# Substitutions in a minibinder against a BrnT family toxin

The binder covers a stretch of β-sheet and flanking helices on a bacterial BrnT family toxin, a surface where arginines surround hydrophobic side chains. The binder itself is a helical protein of 94 residues. All structures and outcomes here are computed, and none has been tested experimentally.

Target: MHVQRFEWDSRNTEHIGRHAVEPVDAEAVCRSQRSVVVRGREGRYLVYGQTPEGRYLFTVLHAYGGGVVRVITSRDMSDSERQFYQRRG

Starting binder: QYLLNESMFDNLTPAKAKKIVAQYRKAVNARFDELIAKASGKEAKKLKKEQKDLNADLDQALKAFLEADEDDEPGVGYQTFVAVIDEINDYLYQ

Here is the predicted structure of the unmutated complex.
């Protein structure tokens, strides 16, 4: 997955803010080569990664094409998601 | 590619998801049992770990679909399920 630009507005910024996630955190895990990226359907990507500070985030992207993505959600991983990430990582 | 087909994920229900996972678990175990029987030492140990990890991934995929987090956007559980099954299918039949 290659990201050229993130689309942010008040809706998705406020949504991830409920999980104490800032746009910079979500962008960092999505750009990281250490993250585990799994391709879903209909332009969705599931990103399991850690911020530079070590926080485990589960992030869902929608890809519009041309490297433009929108963060749909980003939150702390559950225990099972962390185990998945560690198995793949 | 006998297991994966175009309509497999159409109108996915809990019962269908359970059937899909059971089919892939059987395929994973059959394939790895064959590989392990022909391997020795370090390679056999590596294959046993991979088999265990794939079975855990199937369990997580089913859990993600059946127990979707209410705080997530609708369809996240479905997307997780589909993504994991597709990866396992590619691993087995690529």
């Amino acid at each position: 997955m290659h990201v050229q630009r993130f689309e942010w507005d008040s809706r998705n910024t406020e949504h991830i803010g409920r999980h104490a996630v800032e746009p910079v955190d979500a962008e960092a895990v999505c750009r990281s080569q250490r993250s585990v990226v799994v391709r879903g359907r209909e332009g969705r990507y599931l990103v399991y990664g850690q911020t530079p500070e070590g926080r485990y985030l589960f992030t869902v992207l929608h890809a519009y094409g041309g490297g433009v993505v929108r963060v749909i959600t980003s939150r702390d991983m559950s225990d099972s998601e962390r185990q998945f990430y560690q198995r793949r990582g | 590619q006998y297991l994966l087909n175009e309509s497999m994920f159409d109108n996915l229900t809990p019962a269908k998801a359970k059937k899909i996972v059971a089919q892939y678990r059987k395929a994973v175990n059959a394939r790895f049992d064959e590989l392990i029987a022909k391997a020795s030492g370090k390679e056999a140990k590596k294959l046993k770990k991979e088999q265990k990890d794939l079975n855990a991934d199937l369990d997580q995929a089913l859990k993600a679909f059946l127990e979707a987090d209410e705080d997530d956007e609708p369809g996240v559980g479905y997307q997780t399920f589909v993504a994991v099954i597709d990866e396992i299918n590619d691993y087995l039949y690529q």

1. The first mutant combines D72R and D86A, replacing binder aspartates that form salt bridges with target R75 and R41, respectively. It is predicted to underperform the starting design by a wide margin, and no reliable bound arrangement emerges. Lost charge pairing and repulsion from R75 are plausible causes, but the substitutions cannot be judged separately.

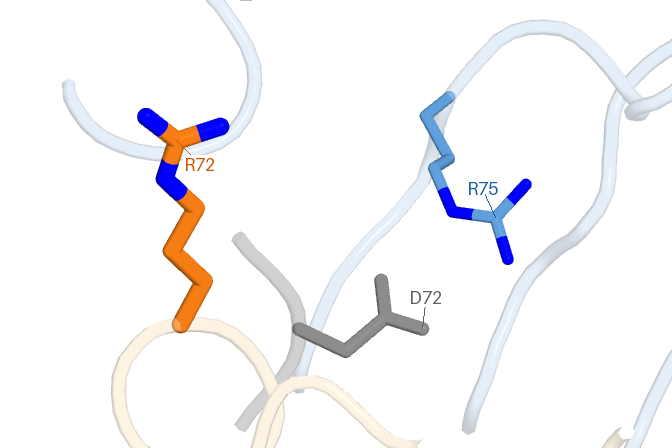
D72R overlaid on the earlier pose near target R75, with the old side chain gray, the new orange and target residues blue. Only one of the repeated predictions is pictured each time, with dashes for its possible hydrogen bonds; a bond that most other predictions lack is treated as absent in the text.

2. E87D shortens a side chain touching target V38 and pairing with R88, while Y91I replaces one without a steady contact. Together they appear to boost predicted binding and are carried forward. Binder D87 keeps the salt bridge, I91 grazes target R88, and binder T80 now meets target L46. Neither substitution can be credited alone.

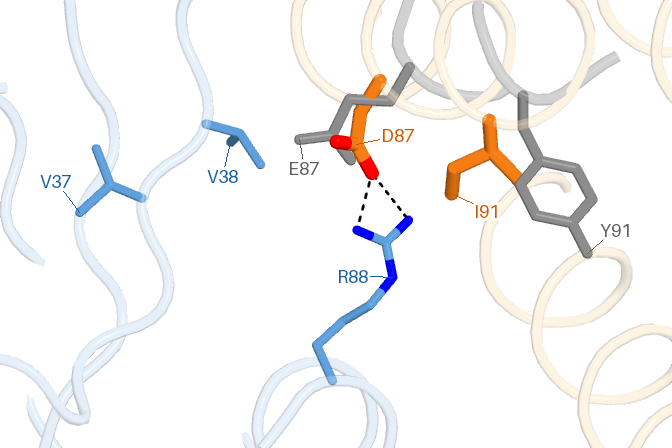
E87D and Y91I with target V37, V38 and R88.

3. D86R and D87L remove the binder's helix 3 salt bridges from these positions to target R41 and R88. The mutant is expected to bind far more avidly and becomes the best design so far. Binder R86 hydrogen-bonds to the backbone of target R39 and G40, and L87 rests against target F84. Binder D10 and Y78 now engage target R41. These gains probably outweigh the lost pairs and the like charge of nearby R39.

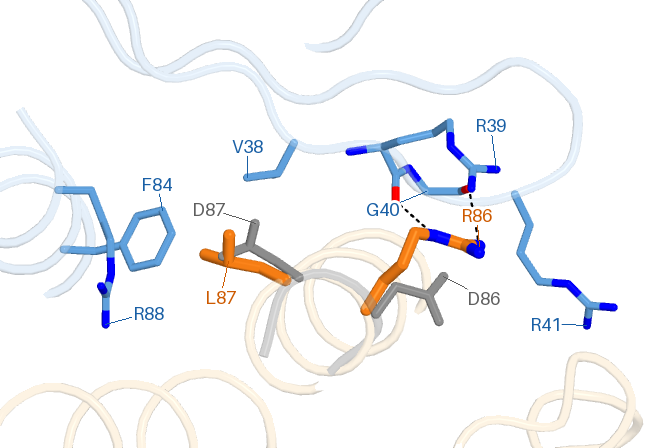
D86R and D87L with target V38, R39, G40, R41, F84 and R88.

4. R86K exchanges that backbone-binding arginine for lysine. Predicted affinity is conserved, and arginine stays. Lysine still donates a hydrogen bond to the backbone of target G40, suggesting that either long donor can serve.

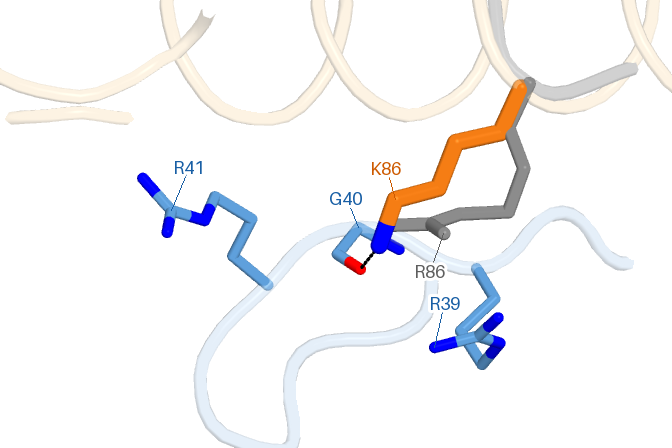
R86K with target R39, G40 and R41.

5. L54Y enlarges a residue grazing target R88, and V76M lengthens one lying against target F58 and V60. Modelled binding moves sharply downward from the best design so far. Both positions keep their partners, but binder T80 loses target L46, and binder R86 approaches the like-charged target R41. Extra bulk at either site may shift the binder.

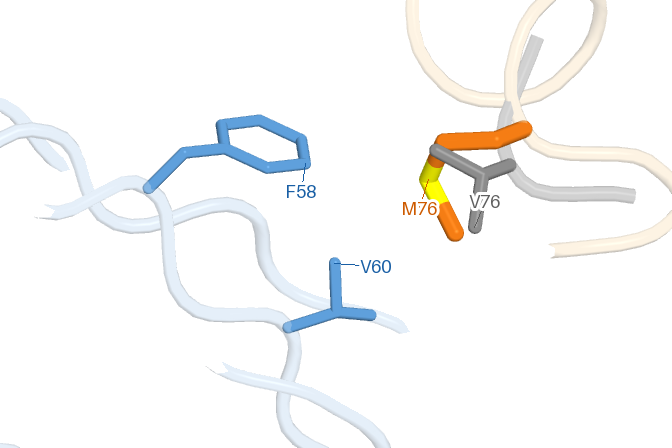
V76M with target F58 and V60.

6. R86I puts a branched hydrocarbon where arginine bonds to the backbone of target R39 and G40. It is predicted to be a setback. Isoleucine only brushes R39, and its side chain's inability to donate hydrogen bonds probably explains why it fares worse than lysine.

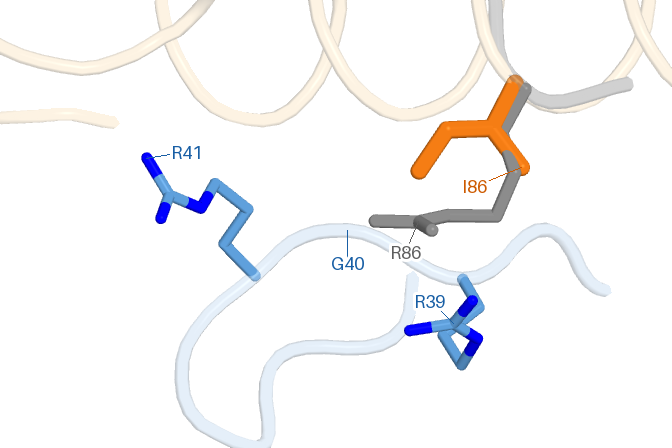
R86I with target R39, G40 and R41.

7. D53W replaces an aspartate lying against target R87, and D72Q neutralizes the partner of target R75. With both in place, the binder is predicted to fall far short of the best design so far. Tryptophan still contacts R87, glutamine hardly reaches R75, and binder Q60 loses hydrogen bonds to target S80 and R87. Added bulk or lost negative charge could be responsible.

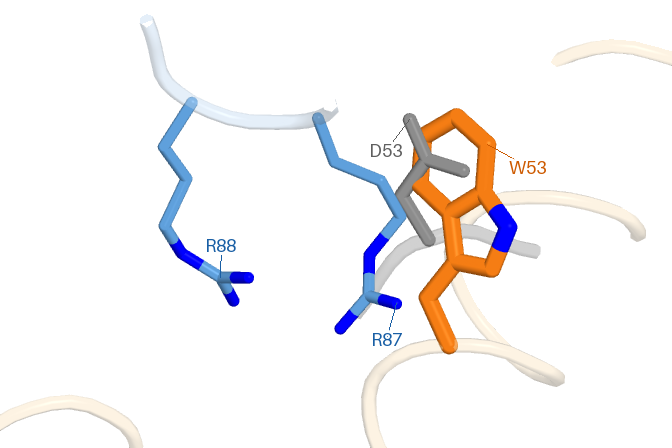
D53W with target R87 and R88.

8. D10P removes a loop salt bridge to target R41, while R86E reverses the charge beside the backbone of target R39 and G40. The pair appears to compromise computed binding severely. Binder E86 pairs with R41 but forfeits the backbone bonds, P10 makes no steady contact, and binder E6 and Y78 lose hydrogen bonds to R41. One new salt bridge seemingly cannot replace this network.

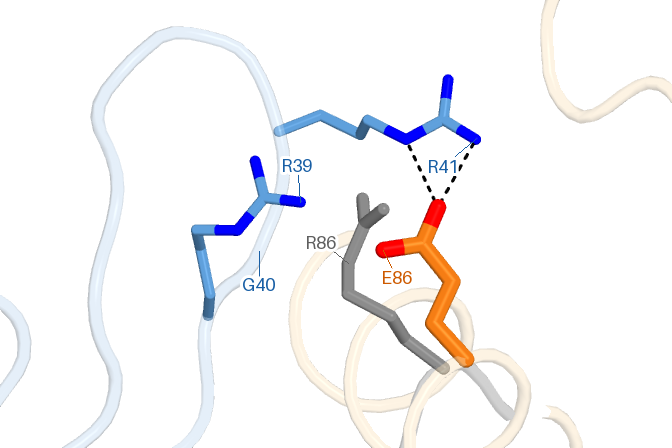
R86E with target R39, G40 and R41.

9. D57T replaces an aspartate that touches target F84 and bridges R87 and R88, while R86K again alters the donor to the target backbone. The mutant is expected to bind far less avidly than the best design so far, and cannot be placed reliably on the target. Since R86K alone is neutral, D57T is the likely cause.

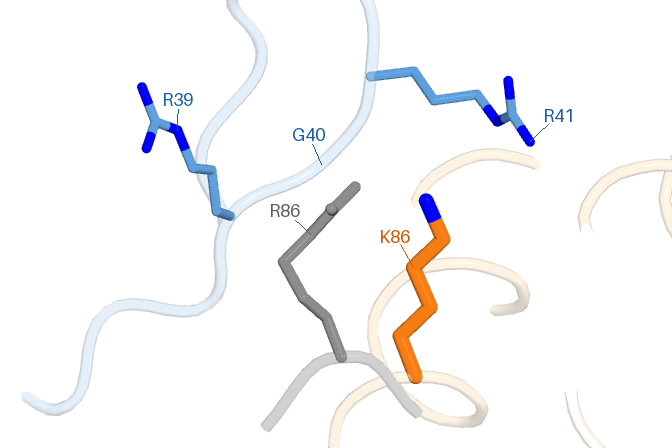
R86K with target R39, G40 and R41.

10. A83L enlarges an alanine against target V38 and R39, and R86Y puts a ring in place of the backbone-binding arginine. Predicted affinity is badly compromised. With no dependable bound structure, contacts offer no explanation, though crowding against the target strand is plausible.

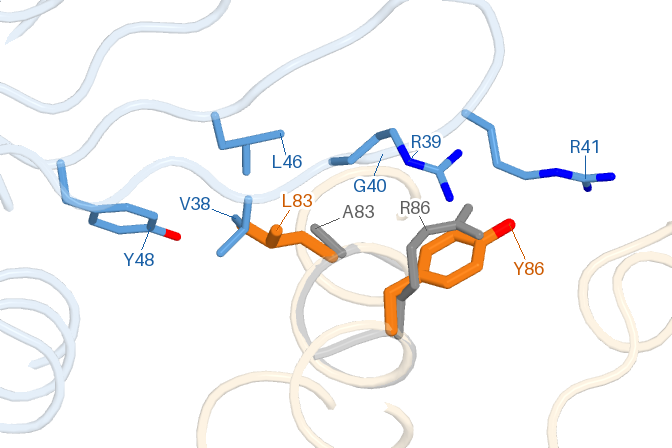
A83L and R86Y overlaid on the earlier pose, with target V38 to R41, L46 and Y48.

11. D53Y alone replaces the helix 2 aspartate beside target R87. Modelled binding drops steeply. Tyrosine still lies against R87, so the contacts do not explain the loss. A small acidic residue may suit this positive neighborhood better than an aromatic one, consistent with the mutant containing D53W.

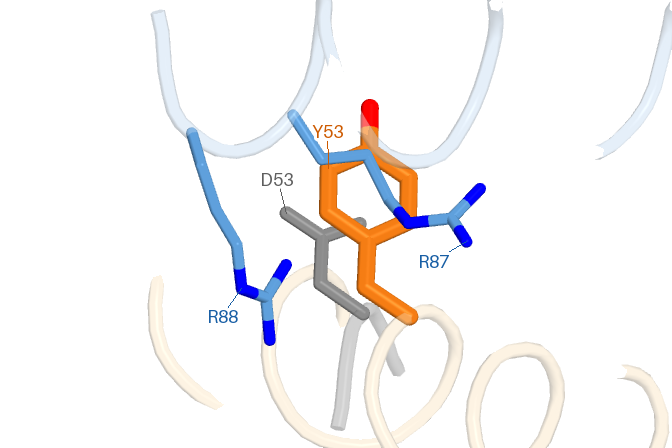
D53Y with target R87 and R88.

12. D57E adds one methylene to the aspartate engaging target F84, R87 and R88. It is predicted to be a major setback, with no trustworthy placement of the binder. Charge is unchanged, so this site probably demands aspartate's exact reach as well.

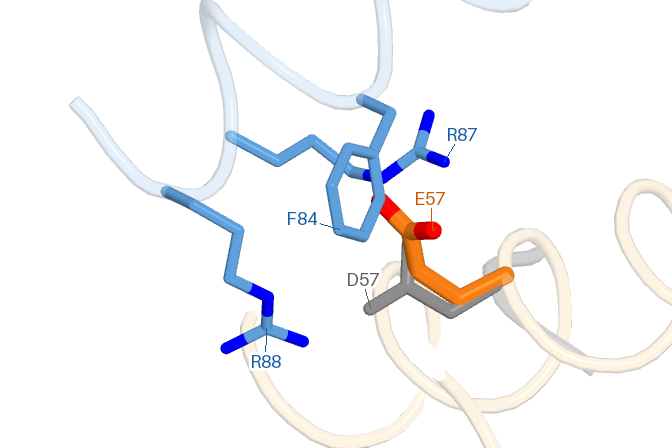
D57E overlaid on the earlier pose, with target F84, R87 and R88.

13. Q60Y replaces a glutamine that touches target S80 and F84 and hydrogen-bonds to R87 and the S80 backbone. The mutant is predicted to outperform the best design so far and takes its place. Tyrosine hydrogen-bonds to target Y48 and nestles against Y48, S80, E81 and F84, while binder A56, K63 and D72 gain contacts. A broad ring with a polar tip seems well suited to this junction of sheet and helix.

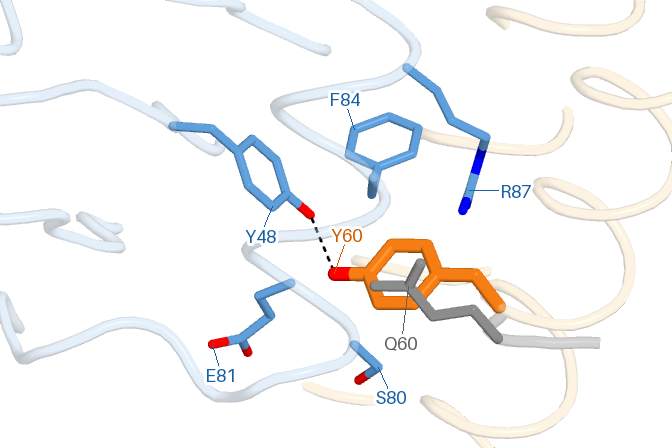
Q60Y with target Y48, S80, E81, F84 and R87.

14. D10L removes a salt bridge to target R41, and D72E lengthens an aspartate bonded to target H15, H19, T73 and R75. The pair appears neutral in the prediction and is not kept. Both new residues make only glancing contacts, but binder E73 now pairs with R75, perhaps compensating for its neighbor.

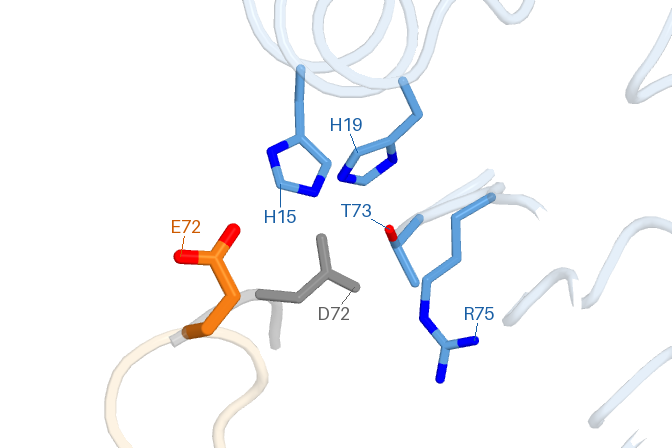
D72E with target H15, H19, T73 and R75.

15. Y78D removes a ring that touches and hydrogen-bonds to target R41. The mutant is expected to bind about as well as the best design so far, which stays unchanged. Aspartate finds no steady partner, while binder F9 gains a backbone hydrogen bond to R41. That arginine's other partners may make the tyrosine dispensable.

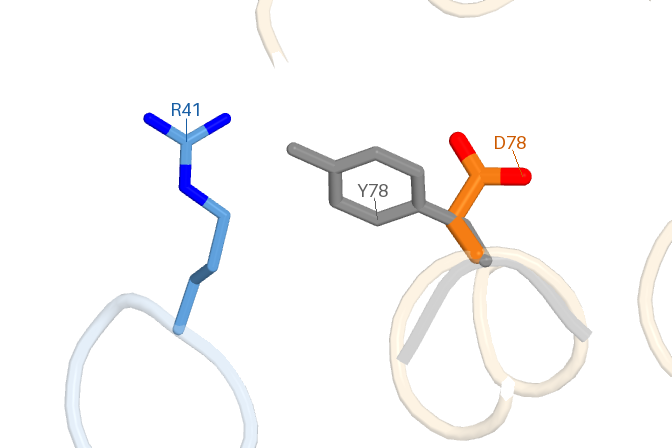
Y78D with target R41.

16. D57V removes the carboxylate bridging target R87 and R88, and V76M replaces the valine against target F58. Predicted affinity is greatly reduced. Binder V57 still touches target F84 but forms neither salt bridge, and M76 shifts to target V60. The lost bridges fit earlier results at position 57, although methionine may also contribute.

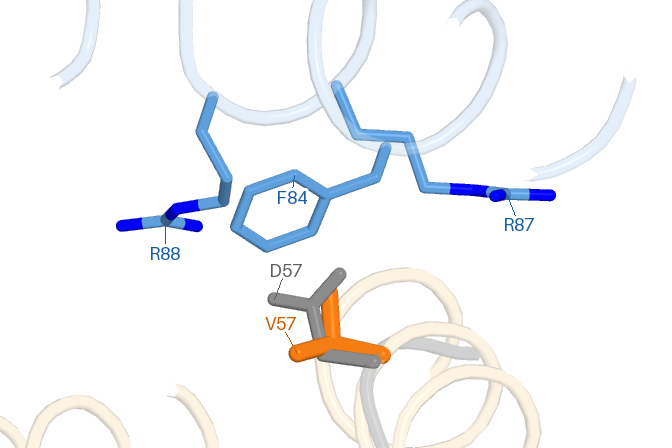
D57V with target F84, R87 and R88.

17. Q79D places an acid where glutamine contacts target R41 and R44, and T80S trims the threonine against target L46. Modelled binding moves downward. Binder D79 gains salt bridges to both arginines, but binder E6, F9 and D10 lose contacts with R41, and the serine only skims the sheet. Competition for R41 or thinner packing could explain the decline.

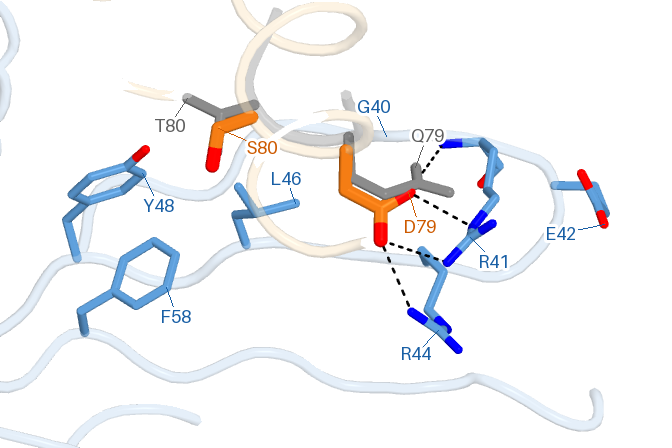
Q79D and T80S with target residues including R41, R44, L46, Y48 and F58.

18. E73V replaces a loop glutamate resting on target I72. It is predicted to be a wash, and glutamate stays. Valine contacts target I72 and T73, suggesting that charge is unnecessary here while binder D72 pairs with target R75.

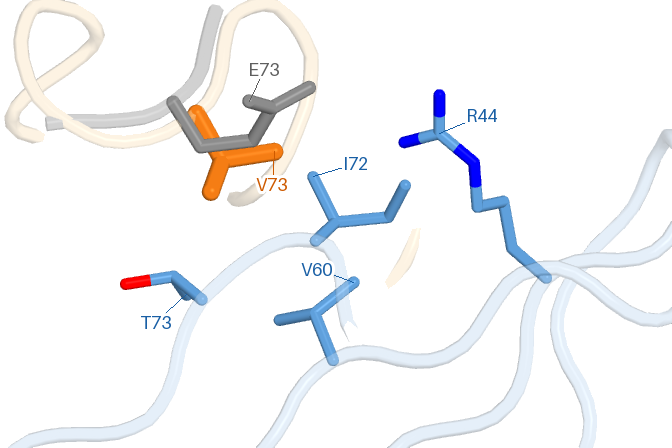
E73V with target R44, V60, I72 and T73.

19. Y60L removes the ring bonded to target Y48, and I91Y restores tyrosine where isoleucine grazes target R88. The mutant is predicted to underperform the best design so far. Leucine keeps target S80, E81 and F84 but loses Y48, and binder Y91 has no steady partner. Binder E50, A56 and K63 also lose contacts. Losing Y48 is a plausible cause, though position 91 may share responsibility.

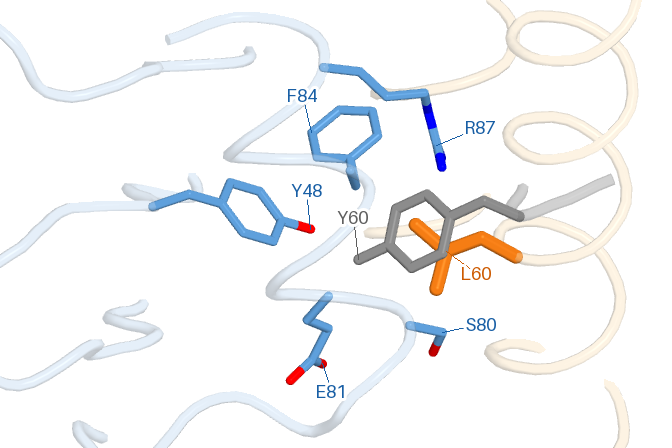
Y60L with target Y48, S80, E81, F84 and R87.

The best design overall is mutant 13, predicted to bind far better than the start, from which it differs by Q60Y, D86R, E87L and Y91I.

Final binder: QYLLNESMFDNLTPAKAKKIVAQYRKAVNARFDELIAKASGKEAKKLKKEQKDLNADLDYALKAFLEADEDDEPGVGYQTFVAVIRLINDILYQ

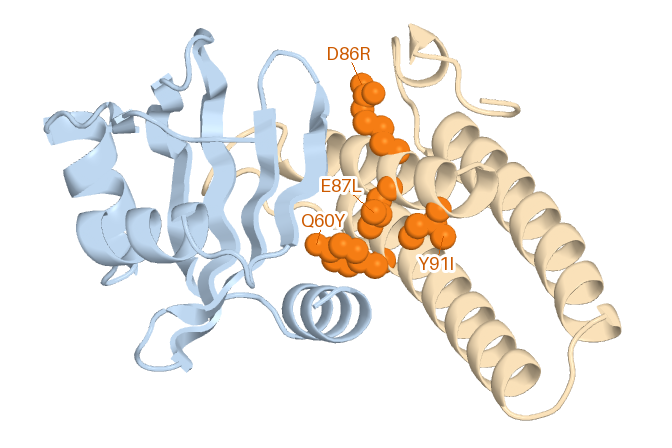
The final complex, with the target pale blue, the binder pale orange and side chains differing from the start as orange spheres.

On binder helix 2, the predictions favor aspartate at 57 to bridge target R87 and R88, aspartate over an aromatic residue at 53, and tyrosine at 60 to reach target Y48. On helix 3, they favor arginine or lysine at 86 to bond to the target backbone, alongside leucine at 87 against target F84. Compact binder residues V76, T80 and A83 cover the sheet, although their replacements are tested only in pairs. An acid at binder 72 or 73 appears useful for pairing with target R75, while positions 10 and 78 tolerate change.

The predictions argue against altering the length or charge of binder residue 57, removing the flexible donor at 86, or adding bulk at 76 and 83. Despite the target's many arginines, they favor well-placed acids, backbone hydrogen bonds and close packing over simply adding negative charge.